Biochemist: Which surface does this nanobody cover on SecB, a preprotein translocase subunit from Limosilactobacillus reuteri?

The target is: MVSSKGVEPKIKFTGYKVKKLTYGMKIELEKPDFQAKYALTTDKKGAEIEISINFRGKYHQKGQLILAGQFSLAEDLNDEEIKMFVSQNGVAMLYPYARTIVSVITSLDDSNVSVLPTLNFVDMLKRNNDE

The starting nanobody is: QVQLVESGGGSVQPGESLRLSCQASGRLFLFFLMAWYRQAPGKQRELVARIIGGIPLDYGDSAWGRFTISRDNTRNTVYLQMTSLNVEDTAVYYCNGQAFGDDLRLDAESYWGRGTQVTVSS

Structure prediction before any mutation:
Amino acid sequence: MVSSKGVEPKIKFTGYKVKKLTYGMKIELEKPDFQAKYALTTDKKGAEIEISINFRGKYHQKGQLILAGQFSLAEDLNDEEIKMFVSQNGVAMLYPYARTIVSVITSLDDSNVSVLPTLNFVDMLKRNNDE
Amino acid sequence: QVQLVESGGGSVQPGESLRLSCQASGRLFLFFLMAWYRQAPGKQRELVARIIGGIPLDYGDSAWGRFTISRDNTRNTVYLQMTSLNVEDTAVYYCNGQAFGDDLRLDAESYWGRGTQVTVSS
């Protein structure tokens, strides 16, 4: 179907990468607990937004995540519009991934973890191969 | 020049509610992060709540479950709804915002209001 309602997005999230992830006891963390910066390509058609988040685990662990998101920008944006879309849309698009990553990392300390039984895969493979 | 002005503080009794407002003189939508901090006499400033875009990010330990942060970009206002107040919530409450600068490589700049007093006493 050809949509007559389609509006090209002014900022498109194109990917992210983890630049740093630390987690453990006795980790030194720098303030502030949340930092952000962005950079534009020289032609202003691309942006990278980097967020740095300090977080804590269940048993007094500390961690830091630095997550960089890559975005493409519409060509018809002026400088103020770019700043607005980066600030409101860009950071908000990137943050849920950071929240998910932190949630996964801190959940590794679950005291009620289900542990799979210990298996001897070498013995199991030998039995299967022996007929 | 951007200014943040808090209002809605006052004196209340334990168990009561207050709603704080933070009015931005510039365009609030340029702030990717807004937060409330507080400082009681003789104590360090502590985080109360943070919001990114329209998504509440986190709450300080003392505020969890009782306080709610929200923002309305059309009114250039950030709110802190406080419920079940107790004497330990007595403090000056500060609005904080972070916005990107105009440079291609500029780190975010932080802006602070002057604060509004909240006093909880029986």
């Amino acid at each position: 179907m050809v949509s007559s309602k389609g509006v090209e997005p002014k900022i498109k999230f194109t990917g992210y990468k983890v630049k740093k992830l630390t987690y453990g006891m006795k980790i030194e963390l720098e303030k502030p607990d949340f930092q952000a910066k962005y950079a534009l390509t020289t032609d202003k058609k691309g942006a990278e937004i980097e967020i740095s988040i300090n977080f804590r685990g269940k048993y007094h662990q500390k961690g830091q995540l630095i997550l960089a998101g890559q975005f493409s920008l519409a060509e018809d944006l002026n400088d103020e519009e770019i700043k607005m879309f980066v600030s409101q849309n860009g950071v908000a698009m990137l943050y849920p991934y950071a929240r998910t990553i932190v949630s996964v990392i801190t959940s590794l300390d679950d005291s009620n973890v289900s542990v799979l039984p210990t298996l001897n895969f070498v013995d199991m493979l030998k039995r299967n191969n022996d007929e | 020049q951007v200014q943040l002005v808090e209002s809605g503080g006052g004196s209340v009794q334990p168990g009561e509610s207050l709603r704080l407002s933070c009015q931005a003189s510039g365009r609030l939508f340029l702030f990717f992060l807004m937060a409330w901090y507080r400082q009681a006499p003789g104590k360090q400033r502590e985080l109360v709540a943070r919001i990114i875009g329209g998504i509440p990010l986190d709450y300080g330990d003392s505020a969890w479950g009782r306080f709610t942060i929200s923002r309305d970009n059309t009114r250039n206002t950030v709110y802190l709804q406080m419920t079940s107040l107790n004497v330990e919530d007595t403090a000056v409450y500060y609005c904080n915002g972070q916005a990107f600068g105009d440079d291609l490589r500029l780190d975010a700049e932080s802006y602070w209001g002057r604060g509004t007093q909240v006093t909880v006493s029986s």

Structural biologist: It covers a target strand, F34 to A39, and a helical stretch, E80 to R99. Numbering is sequential along each chain, without an antibody scheme. All structures and outcomes here are computed, not measured.

Biochemist: The binder's Q98, in CDR3, grazes target F34. Is Q98E positive, negative or null for predicted affinity?

Structural biologist: Negative, most likely. The variant cannot be placed reliably. A charge may be unwelcome beside that aromatic ring.

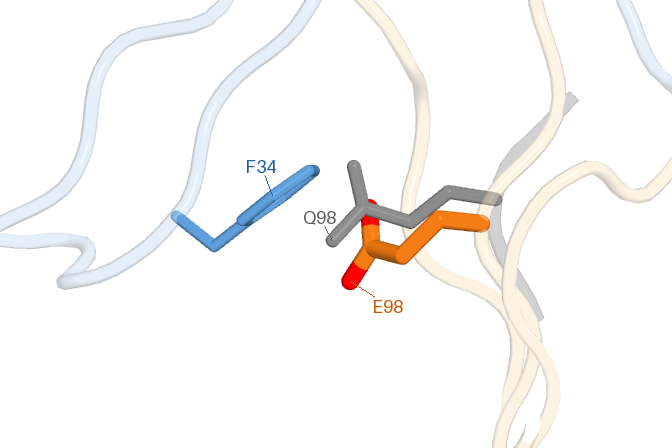
Q98E near target F34, with the old side chain gray, the new one orange and the target blue. In every panel, a dashed line is a polar contact in that particular model; the text follows the consensus of the predictions, so the two can differ.

Biochemist: R27, in CDR1, lies against target E80 and forms a salt bridge. Is predicted binding stronger or weaker with R27H?

Structural biologist: Weaker, with no dependable pose. Histidine is shorter and mostly neutral, so it probably cannot keep the bridge.

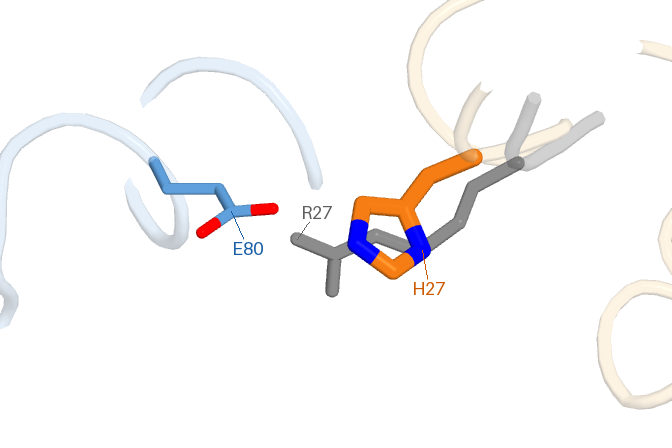
R27H beside target E80.

Biochemist: In CDR3, Q98, G101 and R105 brush target F34, K83 and Y38, respectively. What would Q98I/G101P/R105T do to engagement?

Structural biologist: Weaker engagement is predicted, and the placement is uncertain. Proline might strain the loop, but no change is isolated.

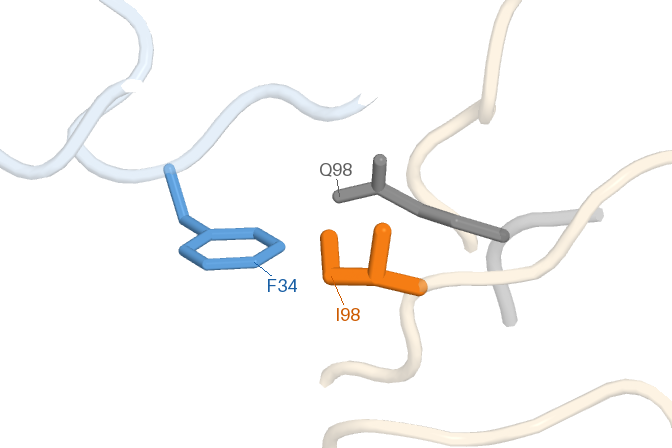
Q98I beside target F34.

Biochemist: I55, in CDR2, has no lasting target contact. If the best design so far acquires I55L, where does modelled binding move?

Structural biologist: Probably nowhere. Leucine finds no steady partner either, which may explain the indifference. We keep isoleucine.

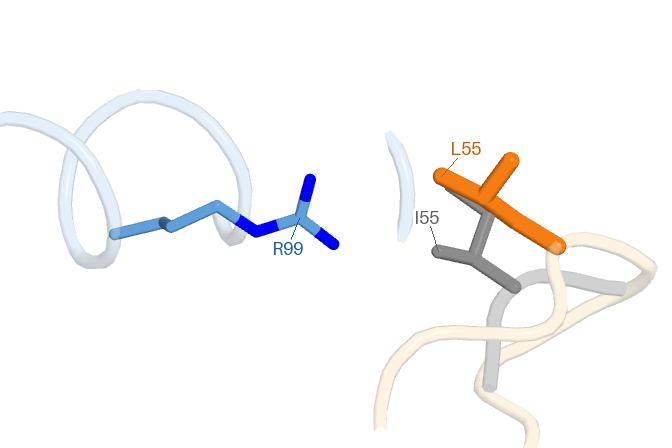
I55L with target R99.

Biochemist: In CDR2, I52 contacts target F34, V91 and Y95, and G53 skims Q88. CDR3's F100 nestles among target A36, K37, Y38, V86, S87 and V91. How do you rate I52P/G53I/F100R?

Structural biologist: Strongly negative for predicted affinity, with no trustworthy pose. Arginine in a largely nonpolar pocket looks costly, though the CDR2 changes could also be responsible.

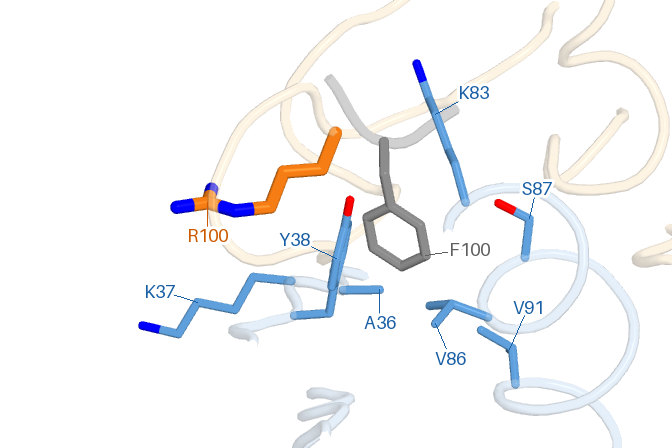
F100R, laid onto the earlier design's pose, among target A36, K37, Y38, K83, V86, S87 and V91.

Biochemist: Take F100L alone, in that same pocket. Stronger or weaker?

Structural biologist: Weaker, by prediction, and the binder's position is unresolved. Leucine is hydrophobic but probably fills less of the space between strand and helix.

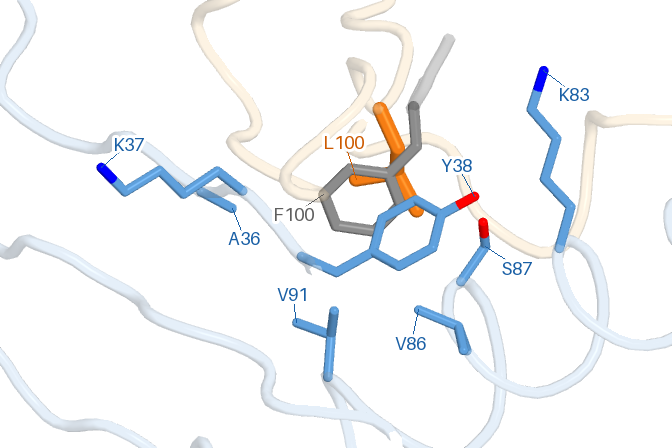
F100L, overlaid on the earlier pose, among target A36, K37, Y38, K83, V86, S87 and V91.

Biochemist: CDR1's L30 touches target K83 and hydrogen-bonds to S87 through backbone. I52 meets the target's F34, V91 and Y95, while CDR3's L106 grazes K37 and Y38. What do you predict for L30G/I52L/L106Y?

Structural biologist: Probably weaker engagement. No clear pose emerges. Glycine removes the side chain that met target K83, but that is only one candidate explanation.

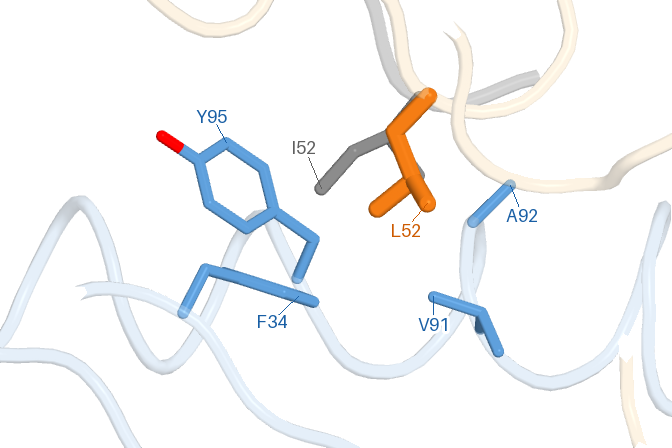
I52L, overlaid on the earlier pose, with target F34, V91, A92 and Y95.

Biochemist: In CDR1, L28 brushes target Q88 and F31 makes a backbone hydrogen bond to it. CDR2's L57 rests against target Y95. Which way would L28E/F31Y/L57I move binding?

Structural biologist: Downward, the prediction says. Without a reliable placement, the contacts cannot tell us why.

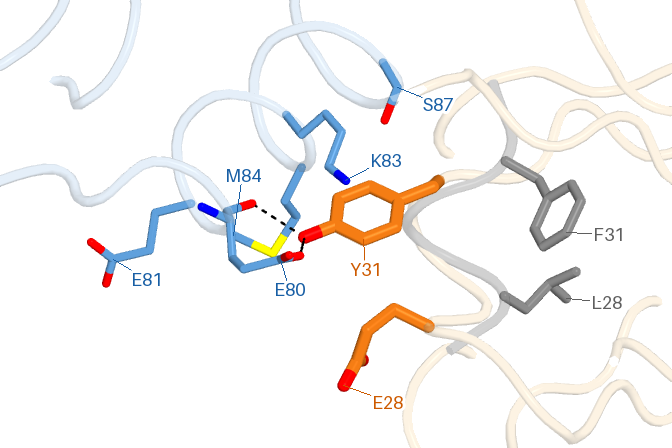
F31Y and L28E with target E80, E81, K83, M84 and S87.

Biochemist: L57M/F100M/G101F alters the residues against target Y95, in the pocket and just beside target K83. Positive, negative or null?

Structural biologist: Negative for predicted affinity, with an uncertain pose. Losing the pocket's ring or crowding the loop could contribute.

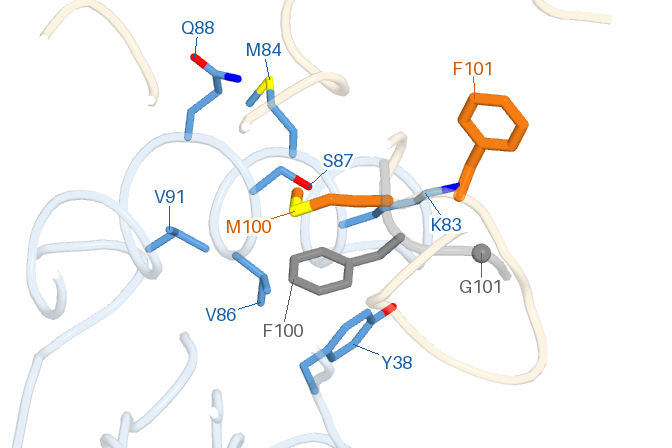
F100M and G101F, overlaid on the earlier pose, with target Y38, K83, M84, V86, S87, Q88 and V91.

Biochemist: Back to L30, against target K83 and bonded to S87. Is L30W stronger or weaker?

Structural biologist: Predicted weaker, and it has no settled position. Tryptophan may be too bulky this close to the helix.

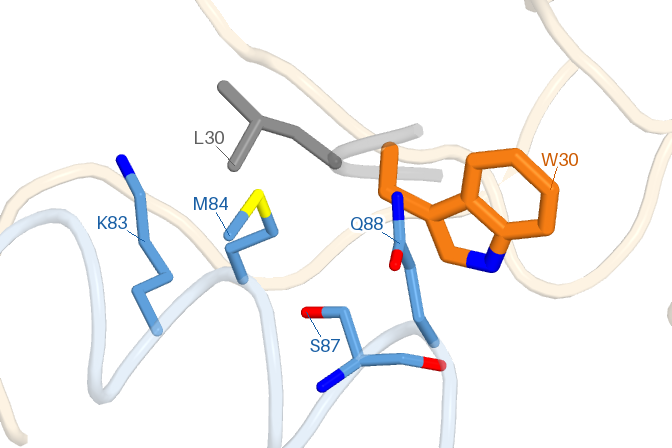
L30W near target K83, M84, S87 and Q88.

Biochemist: CDR3's D107 lightly touches target A36 and K37. What follows from D107P?

Structural biologist: Probably stronger engagement, making this the best design so far. Proline only grazes target Q35, A36 and K37, but the binder's Q98 gains a hydrogen bond to the backbone of target F34. Proline may steady the loop in a suitable shape.

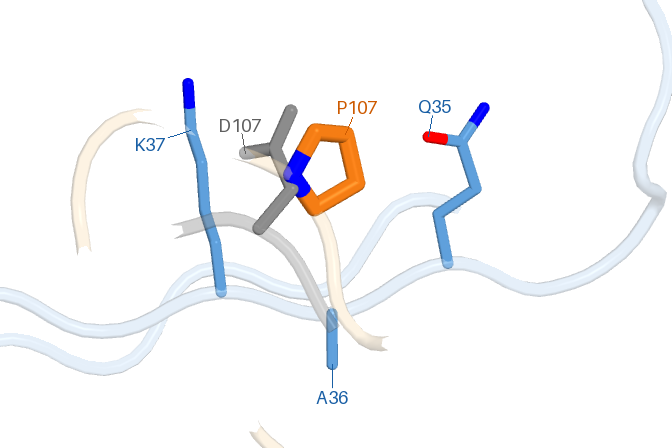
D107P alongside target Q35, A36 and K37.

Biochemist: Suppose that design acquires F100M alone, in the pocket between strand and helix. Which direction?

Structural biologist: Sharply downward in the prediction, with no credible pose. As with leucine, a hydrophobic chain apparently cannot replace the flat ring.

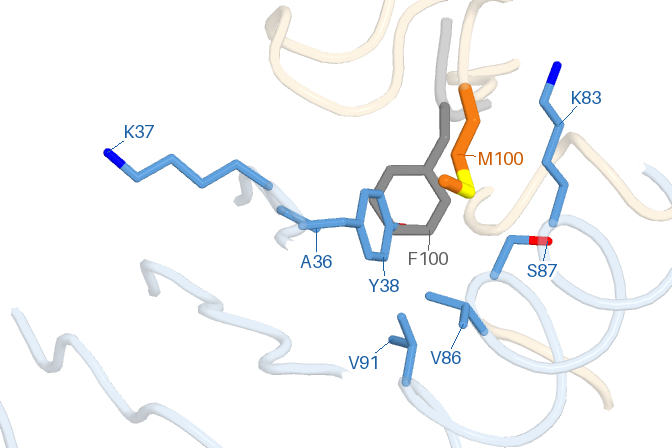
F100M among target A36, K37, Y38, K83, V86, S87 and V91.

Biochemist: CDR2's R50 skims target F34, CDR3's L104 lies against Y38, and P107 brushes Q35 to K37. Your rating for R50N/L104Y/P107T?

Structural biologist: Negative for computed affinity. N50 and Y104 have no lasting contacts, T107 brushes the same strand residues, and the binder's L33 and I52 lose their packing against target F34. A looser fit along the strand may explain it.

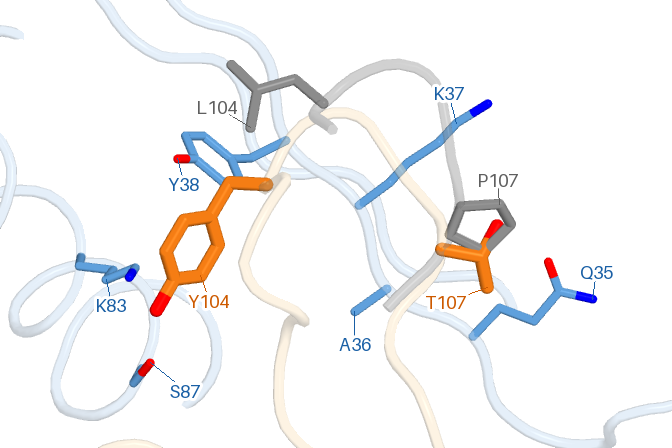
P107T and L104Y with target Q35, A36, K37, Y38, K83 and S87.

Biochemist: CDR1's F29 contacts target M84 and Q88, with a backbone hydrogen bond to Q88. R105 now has no steady partner, and CDR3's A108 pairs backbones with target A36. Is F29Y/R105K/A108S stronger or weaker?

Structural biologist: Predicted stronger, so all are carried forward. Y29 keeps the old contacts and also touches and hydrogen-bonds to target E80. S108 keeps the pairing, adding packing and another bond to target A36's backbone. K105 grazes target K37 and Y38, and Q98 settles against target F34. The new hydroxyls plausibly help, though the credit cannot be divided.

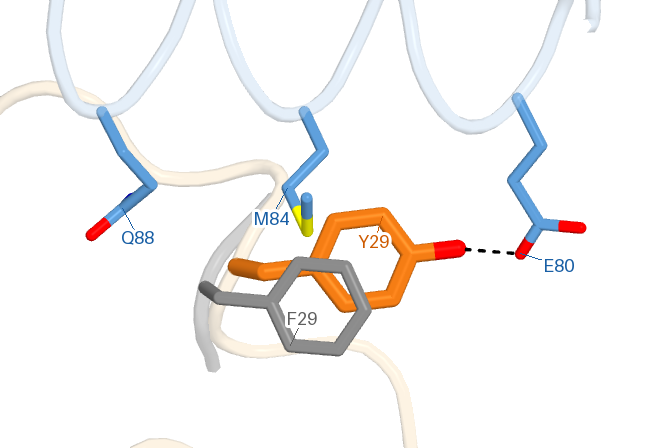
F29Y with target E80, M84 and Q88.

Biochemist: Q98 now leans on target F34 and bonds to its backbone. What is the consequence of Q98G?

Structural biologist: Much weaker predicted engagement, with no dependable placement. Glycine has no side chain for either job. Together with the glutamate result, this suggests the neutral amide matters.

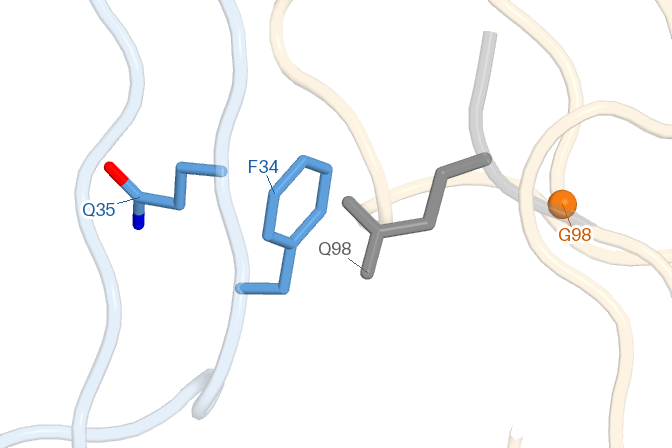
Q98G near target F34 and Q35.

Biochemist: L104 touches target Y38 and L40. If the best design so far takes L104P, where does binding go?

Structural biologist: Upward, most likely, and we keep it. P104 stays against target Y38 and makes a backbone-to-backbone hydrogen bond with it, necessarily through proline's carbonyl. The L40 contact goes, as does the salt bridge from binder D102 to target K83. Better alignment with the strand may outweigh both.

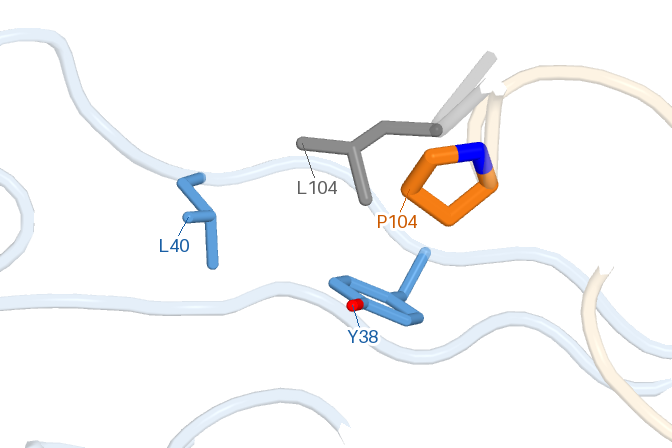
L104P beside target Y38 and L40.

Biochemist: Y29 bonds to target E80 and Q88 and touches M84. I52 now meets target V91, A92 and Y95, and G101 makes a backbone hydrogen bond to target K83. How do you rate Y29T/I52M/G101W?

Structural biologist: Strongly negative for predicted affinity. T29 loses the E80 bond, and W101 merely brushes K83. M52 adds target F34 and D102 regains its bridge, but L30 loses its bond to target S87, and K105 loses a backbone pairing with target Y38 and its contact with A39. Those losses probably dominate, with no single change clearly to blame.

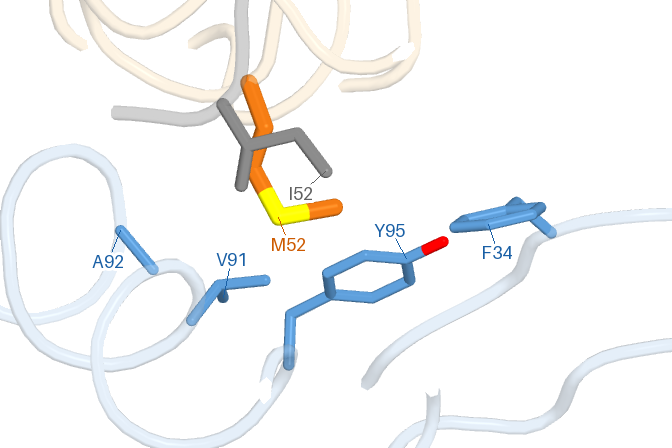
I52M with target F34, V91, A92 and Y95.

Biochemist: Which design comes out best overall?

Structural biologist: The one carrying F29Y/L104P/R105K/D107P/A108S. It is predicted to bind far better than the start, with moderate confidence in the interface.

Its sequence is: QVQLVESGGGSVQPGESLRLSCQASGRLYLFFLMAWYRQAPGKQRELVARIIGGIPLDYGDSAWGRFTISRDNTRNTVYLQMTSLNVEDTAVYYCNGQAFGDDPKLPSESYWGRGTQVTVSS

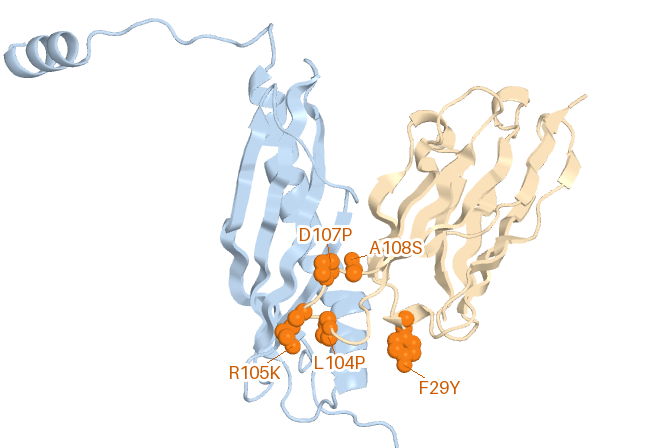
The final complex, with the target pale blue, the binder pale orange and the changed side chains as orange spheres.

Biochemist: What does this target want from a binder?

Structural biologist: The predictions favor phenylalanine at binder position 100, between strand and helix, and glutamine at 98, bonding to target F34's backbone. Along the strand, they favor prolines at 104 and 107, in a loop where P104 and K105 pair with target Y38, and S108 with A36.

On the helix, they favor arginine at 27 for target E80 and leucine at 30 against K83. The best design also has Y29 reaching E80, hydrophobic F32, I52 and L57 covering the target's V91 and Y95 patch, and D58 bridging to target R99, though none of these is tested alone.

They argue against leucine or methionine at 100, glutamate or glycine at 98, histidine at 27 and tryptophan at 30. Glycine at 101 seems worth keeping too, although its replacements always come with other changes.